Engineer: The target is a bacterial Pleckstrin homology domain-containing protein from Bacillales: MKQIAVQPYYKIEREITGREQKYLTDEREMVLYEDRLITHRREFPLCDIFDMSYRKLGAGEGLFYLHTSKGVFSYTIRKDPTRFIRAFKENGPKRQQTGTYRY

The starting binder is a nanobody: QVQLVESGGGMVQPGGSLRLSCAASGFTFSDHLMSWVRRAPGKGPEWVSTIVISIDRTSYADSVKGRFTISRDNAKNTLYLQMNSLKPEDTALYYCTALDKYNQDVEVFDADYWGQGTQVTVSS

Folding the sequences together gives this model.
């Protein structure tokens, strides 16, 4: 299975031990292949992914969204996803990208 | 503390329209992915639509595209689903759900908060 692109993301997990809280960062990747996208927990056939969007936050953080046939999935990122999104758009069958999905 | 209360369900003939509402309280509306999920009799849950409140982006299941419109009123903390051109297969209990934007890689069915549901029945 040919790897096309990789987008790092991370998850901050709160761990409670007695009365203390610890914040742990789990570094993860989503990997774009020719026919699917694989995250830490999930696999998405490319034909089921409608779009990708992102929003920059302060402090070098961002929120990345996969819009899929099973819903919208969010990911916390530090690396600008522009190249990853481009790789997605160029790699699969053409999808309608008009933004007129209100119908 | 947290509440999601759906309303607007009912019985309608095929081709008809309904507008569902979901009143939300007890959390910051703009920090969530708000969704509609439905459960037809004898079937598992099905995702219908999601709005990412913070960026005002919407997505729809293929089965409802072009017929349903998700929207929100931030001043009223209310989510809406306008359902047009209703079909018998749209008959289901419709749930409003909320997922915190930082709860990542999570299916809509594992959302943090769920309403009690409102029944939509489309019959000839």
């Amino acid at each position: 299975m040919k790897q096309i692109a990789v987008q790092p993301y991370y998850k901050i997990e709160r761990e409670i031990t007695g009365r203390e809280q610890k914040y742990l960062t789990d570094e993860r990747e989503m990997v774009l292949y020719e026919d699917r996208l694989i995250t830490h927990r999930r696999e998405f056939p490319l034909c089921d992914i409608f779009d990708m969007s992102y929003r920059k936050l302060g402090a070098g953080e961002g929120l990345f969204y996969l819009h899929t046939s099973k819903g919208v999935f969010s990911y916390t990122i530090r690396k600008d996803p522009t190249r990853f999104i481009r790789a997605f758009k160029e790699n699969g069958p053409k999808r309608q990208q008009t933004g007129t999905y209100r119908y | 503390q947290v509440q999601l209360v759906e309303s607007g369900g009912g019985m309608v003939q095929p081709g008809g329209s309904l507008r569902l509402s979901c009143a939300a309280s007890g959390f910051t509306f703009s920090d969530h992915l708000m969704s509609w999920v439905r459960r037809a009799p004898g079937k598992g849950p099905e995702w219908v639509s999601t709005i990412v409140i913070s960026i005002d982006r919407t997505s729809y299941a293929d089965s409802v595209k072009g017929r349903f419109t998700i929207s929100r009123d931030n001043a009223k903390n209310t989510l809406y689903l306008q359902m047009n051109s209703l079909k018998p297969e749209d008959t289901a209990l419709y749930y409003c759900t909320a997922l915190d934007k930082y709860n990542q890689d999570v299916e809509v069915f594992d959302a943090d908060y769920w309403g009690q549901g409102t029944q939509v029945t489309v019959s000839s």

How does it sit?

Analyst: The structures and binding effects are a prediction model's presumably reasonable guesses, not measurements. Numbering runs sequentially along each chain, without an antibody scheme. The binder's CDR3 lies against the target strand carrying S74, while CDR1 and CDR2 cover target Y65 and V72. Framework W47 rests on the target's S69–G71 loop.

Engineer: The first step is K101P, in CDR3. Is that a gain, a loss or neutral for binding?

Analyst: A large predicted gain, and it becomes the working design. Both residues touch target L63 and form a backbone hydrogen bond with S74, but lysine puts a positive charge near target R55. Proline probably relieves that repulsion and may also stiffen the loop.

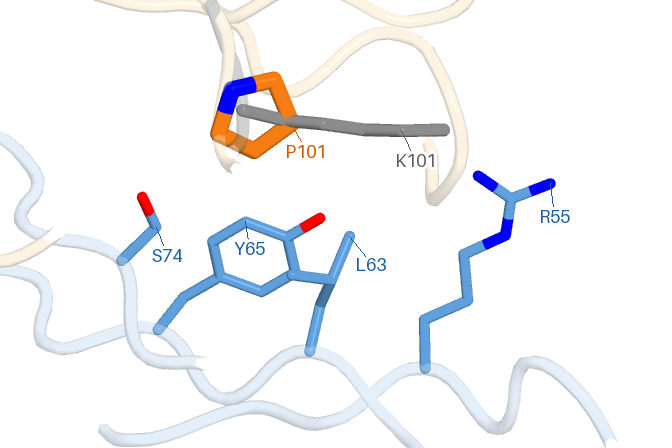
K101P near target R55, L63 and S74, with the old side chain gray, the new one orange and target residues blue. Here and below, any dashes link polar atoms that lie close in one sampled model; only those that persist from model to model count as bonds in the text.

Engineer: Does E107D, also in CDR3, make the association less stable?

Analyst: No, predicted stability is about the same, so E107 stays. The shorter aspartate keeps the salt bridge to target R42 but loses contact with F73, apparently at little cost.

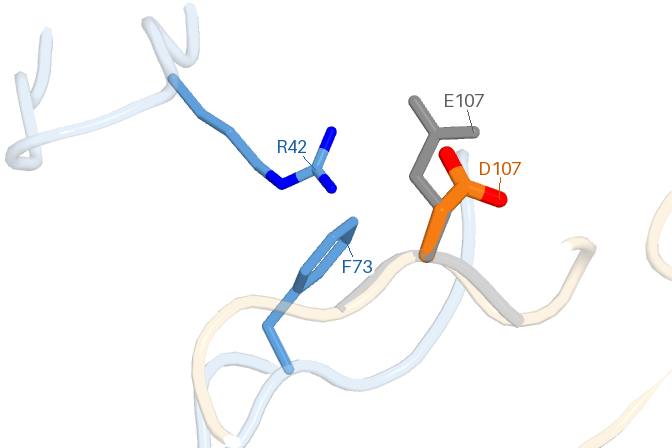
E107D beside target R42 and F73.

Engineer: Does P101Y outperform the working design?

Analyst: No, it is predicted to bind far worse, and proline stays. The variant has no reliable placement, so contacts cannot explain this. Tyrosine may be too bulky where proline meets target L63 and S74.

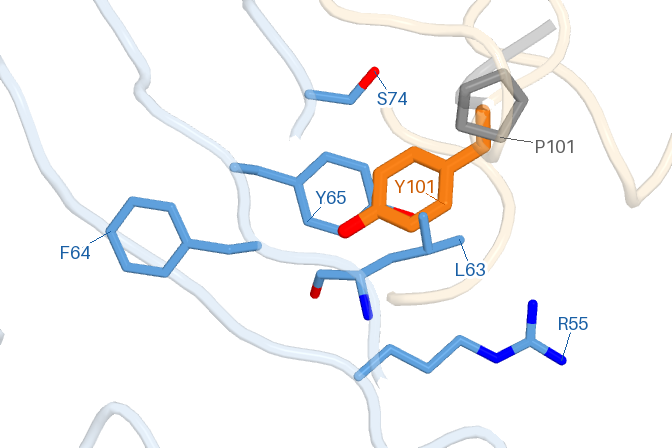
P101Y laid onto the earlier design's pose, near target L63, Y65 and S74.

Engineer: Does S59Y, in CDR2, strengthen or weaken the complex?

Analyst: It greatly weakens the modelled complex, so serine remains. A hydrogen bond to target H67 gives way to packing against H67 and V72. Binder W47 and K65 also lose target F50, and binder Q104 loses its bond to the target's T76 backbone, suggesting that the ring shifts the whole nanobody.

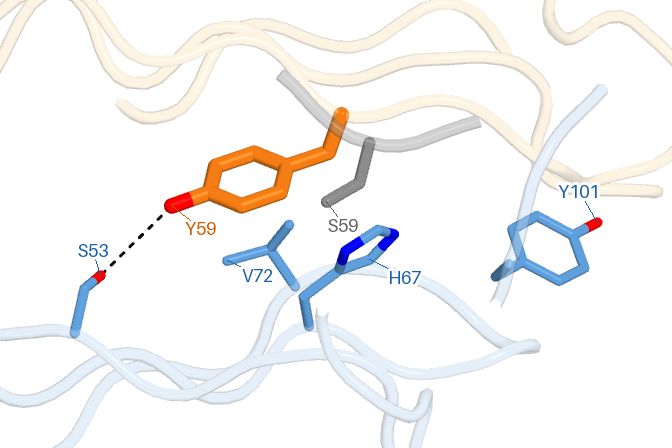
S59Y beside target H67 and V72.

Engineer: How would you label S54E in CDR2 together with Y102F in CDR3?

Analyst: A predicted gain, and both carry forward. Serine already touches target R55, and glutamate adds a salt bridge to it. Phenylalanine keeps tyrosine's hydrophobic contacts with target L57 and L63 and also reaches T76. Either substitution, or both, could be responsible.

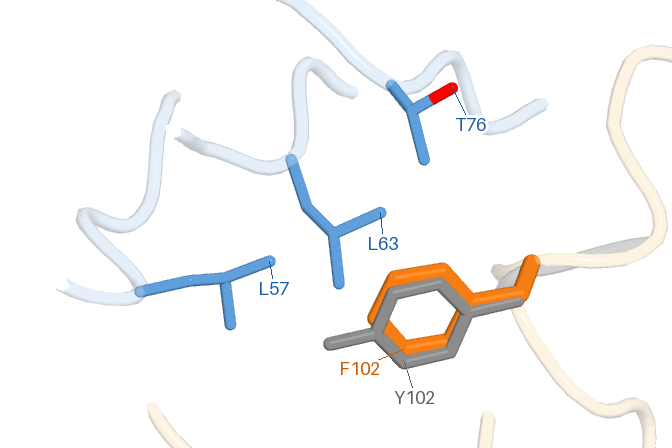
Y102F among target L57, L63 and T76.

Engineer: Does Q104T, in CDR3, destabilize the association?

Analyst: No, the computed association becomes more stable, and T104 joins the working design. Like glutamine, threonine lies against target K11 and Y75 and hydrogen-bonds to T76 and the Y10 backbone. It also touches target Y9, while binder D105 bonds to target T39, restoring contacts seen at the start. The compact side chain may simply fit better.

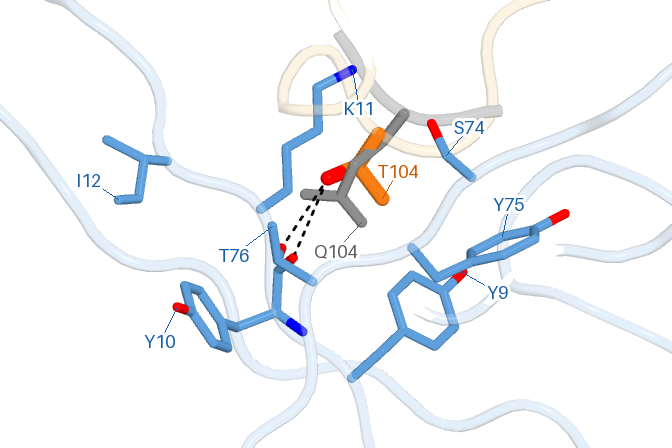
Q104T with target Y9, Y10, K11, Y75 and T76.

Engineer: Does T104Y bind better than the working design?

Analyst: No, it is expected to underperform badly, so threonine stays. Tyrosine still touches target K11 and Y75 but loses Y9 and the hydrogen bonds to Y10 and T76. Binder F102 and D105 lose target T76 and T39 respectively, as though the ring displaces the loop.

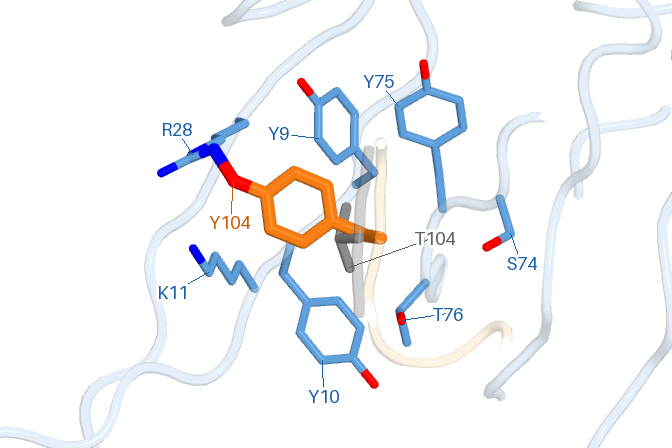
T104Y with target Y10, K11, Y75 and T76.

Engineer: Do P101F and D105Y together strengthen or weaken the complex?

Analyst: They are predicted to weaken it greatly, and neither is kept. No dependable pose emerges, so the cause is unclear. In the working design, D105 salt-bridges target R42 and hydrogen-bonds to T39 and Y75. Tyrosine could disrupt that network, but replacing P101 with an aromatic residue might suffice alone.

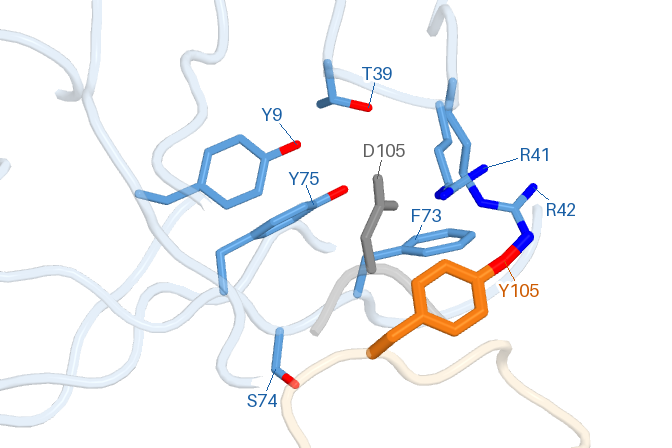
D105Y near target T39, R42, S74 and Y75.

Engineer: Is H32Y, in CDR1, a gain, a loss or neutral?

Analyst: Neutral in the prediction, and histidine stays. Neither residue makes steady contact with the target, which probably explains it.

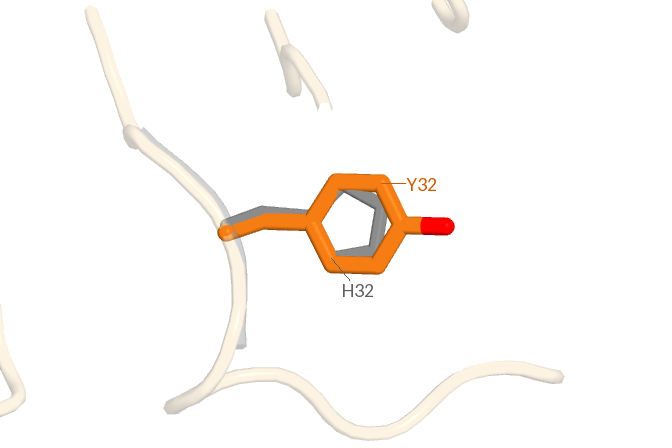
H32Y, with no target residue close enough to draw.

Engineer: Does E107M make the association less stable?

Analyst: No, modelled stability hardly changes, and glutamate remains. Methionine keeps the packing against target R42 and F73 without the salt bridge. The charge seems dispensable, perhaps because binder D105 already pairs with that arginine.

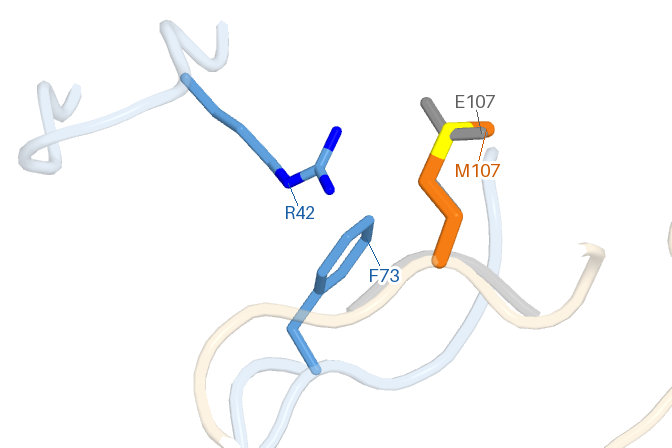
E107M beside target R42 and F73.

Engineer: Does F102L outperform the working design?

Analyst: No, they are predicted to perform alike, so F102 stays. Leucine only grazes target L57, L63 and T76, where phenylalanine packs, suggesting that close aromatic contact is optional here.

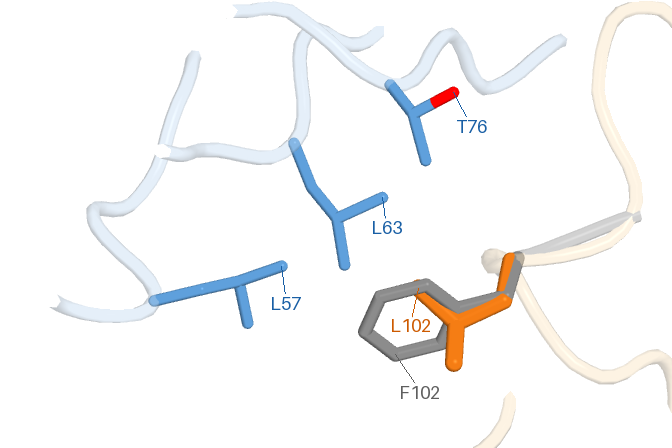
F102L among target L57, L63 and T76.

Engineer: Does T104L strengthen or weaken the complex?

Analyst: It weakens the computed complex and is set aside. Leucine touches target K11, Y75 and T76, but its side chain cannot hydrogen-bond, and threonine's bonds to Y10 and T76 disappear. A new contact between binder D105 and target R41 apparently fails to compensate.

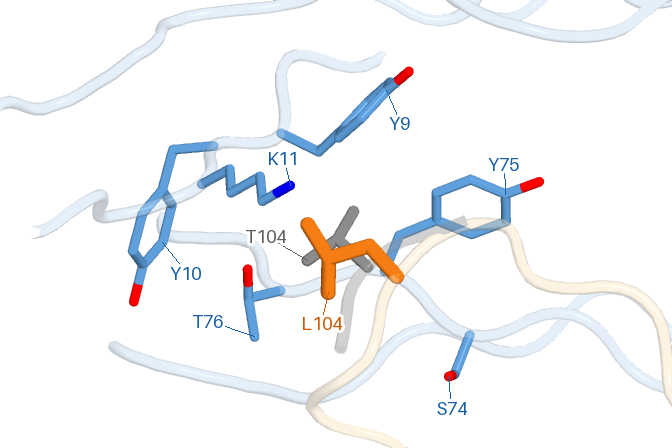
T104L with target Y10, K11, Y75 and T76.

Engineer: What label does D105E get?

Analyst: Neutral for predicted binding, so aspartate stays. The longer glutamate trades the salt bridge with target R42 for one with R28, and the hydrogen bond to Y75 for one to Y9. Its bonds to target T39 and the S74 backbone persist, and the exchanges seem to balance.

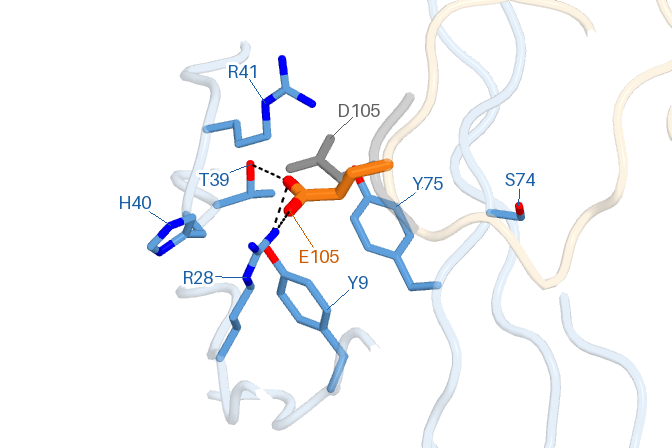
D105E near target Y9, R28, T39 and S74.

Engineer: Is the association less stable with T104D?

Analyst: Yes, predicted stability falls, and threonine is retained. Aspartate hydrogen-bonds to target T76, including its backbone, but loses Y9 and the Y10 backbone bond. Polarity alone appears insufficient: tyrosine, leucine and aspartate all lack that Y10 bond, whereas glutamine and threonine make it.

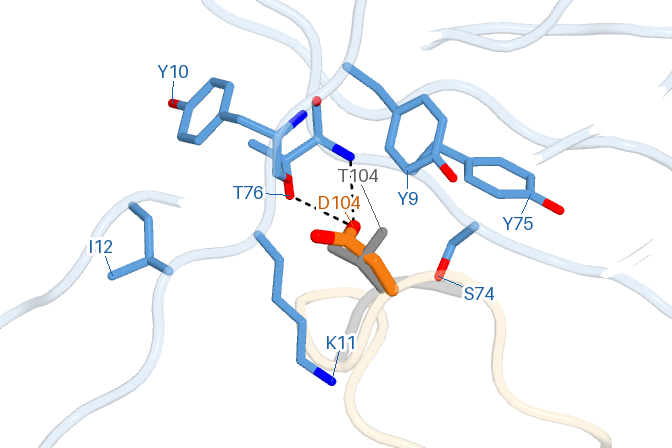
T104D with target Y9, Y10, K11 and T76.

Engineer: Does L33T in CDR1, paired with T50W in CDR2, outperform the working design?

Analyst: No, its predicted binding is far worse, and both substitutions are dropped. In the working design, L33 rests on target Y65 and T50 on target V72. The variant cannot be placed with confidence, so lost hydrophobic contact at 33 and crowding at 50 are only guesses, which this step cannot separate.

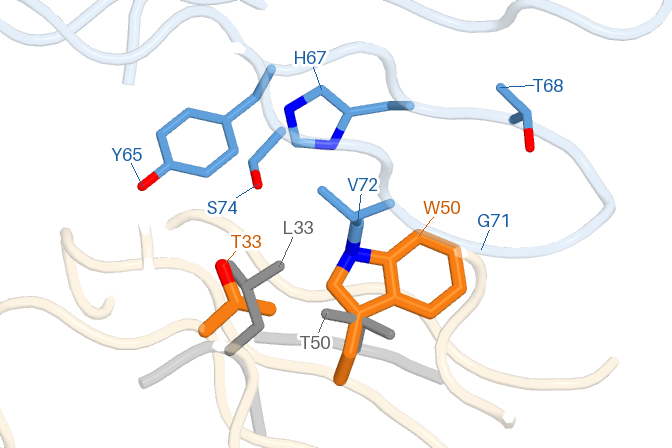
T50W and L33T near target Y65, H67 and V72.

Engineer: Does R57N, in CDR2, strengthen or weaken the complex?

Analyst: Neither, by the prediction, so arginine stays. A hydrogen bond to target S53 replaces the salt bridge with D51, while binder I55 loses contact with target R55 and Y65. The new bond may offset those losses, or they may matter little.

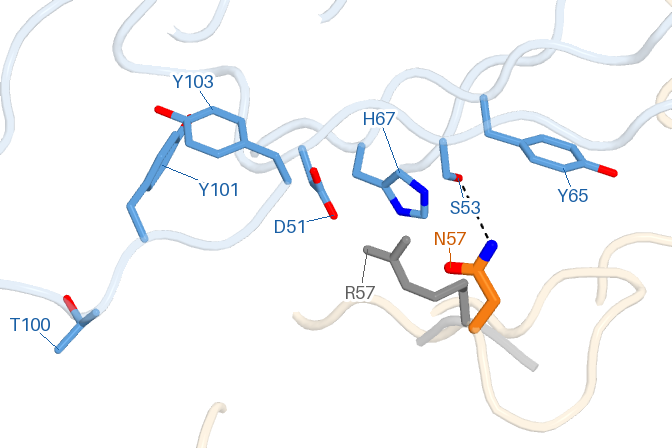
R57N near target D51, S53 and Y65.

Engineer: And V106I, in CDR3: gain, loss or neutral?

Analyst: Computed as neutral, leaving valine in place. Both residues merely brush target R42, V72 and F73. Isoleucine also skims target K11, and binder T104 gains a backbone hydrogen bond to that lysine, without evident benefit.

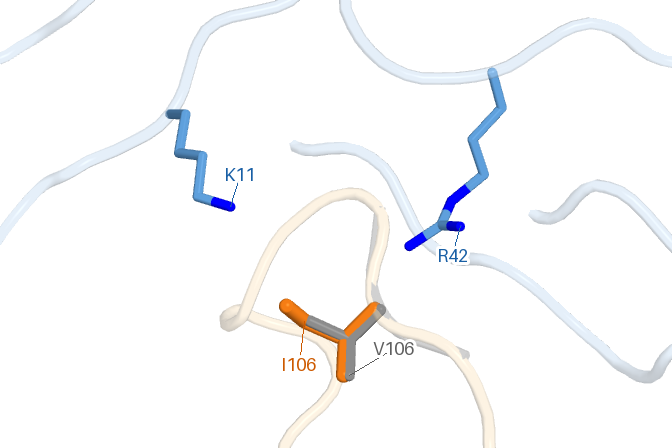
V106I beside target K11 and R42.

Engineer: Which design ranks best overall?

Analyst: The one carrying S54E, K101P, Y102F and Q104T, which has a confidently modelled interface and is predicted to bind far better than the start: QVQLVESGGGMVQPGGSLRLSCAASGFTFSDHLMSWVRRAPGKGPEWVSTIVIEIDRTSYADSVKGRFTISRDNAKNTLYLQMNSLKPEDTALYYCTALDPFNTDVEVFDADYWGQGTQVTVSS

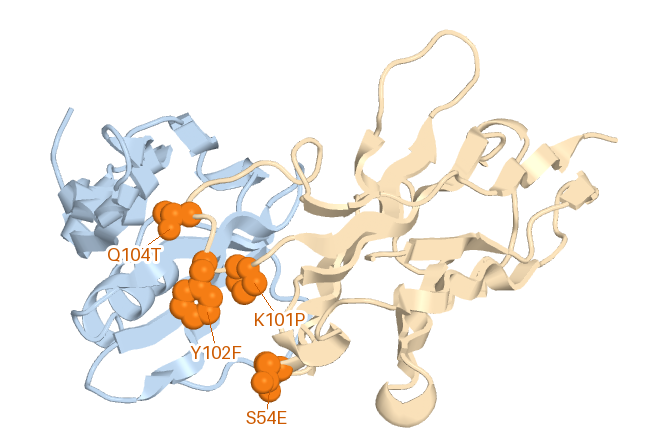
The whole final complex, with the target pale blue, the binder pale orange and side chains that differ from the start as orange spheres.

Engineer: So what does this target want from a binder?

Analyst: The predictions favor a CDR3 fitted closely against the target's S74–T76 strand. That means proline at 101, with no positive charge beside target R55; a small polar threonine at 104, bridging target Y10 and T76; and an acidic residue at 105, within reach of a target arginine. They also favor glutamate at 54 together with a hydrophobic residue at 102, and a small hydrogen-bonding serine at 59. Binder L33 and T50 are best left against target Y65 and V72, while binder positions 32, 57, 106 and 107 tolerate the substitutions tried. They disfavor leucine or aspartate at 104 and, most strongly, bulky aromatic rings at 59, 101 and 104.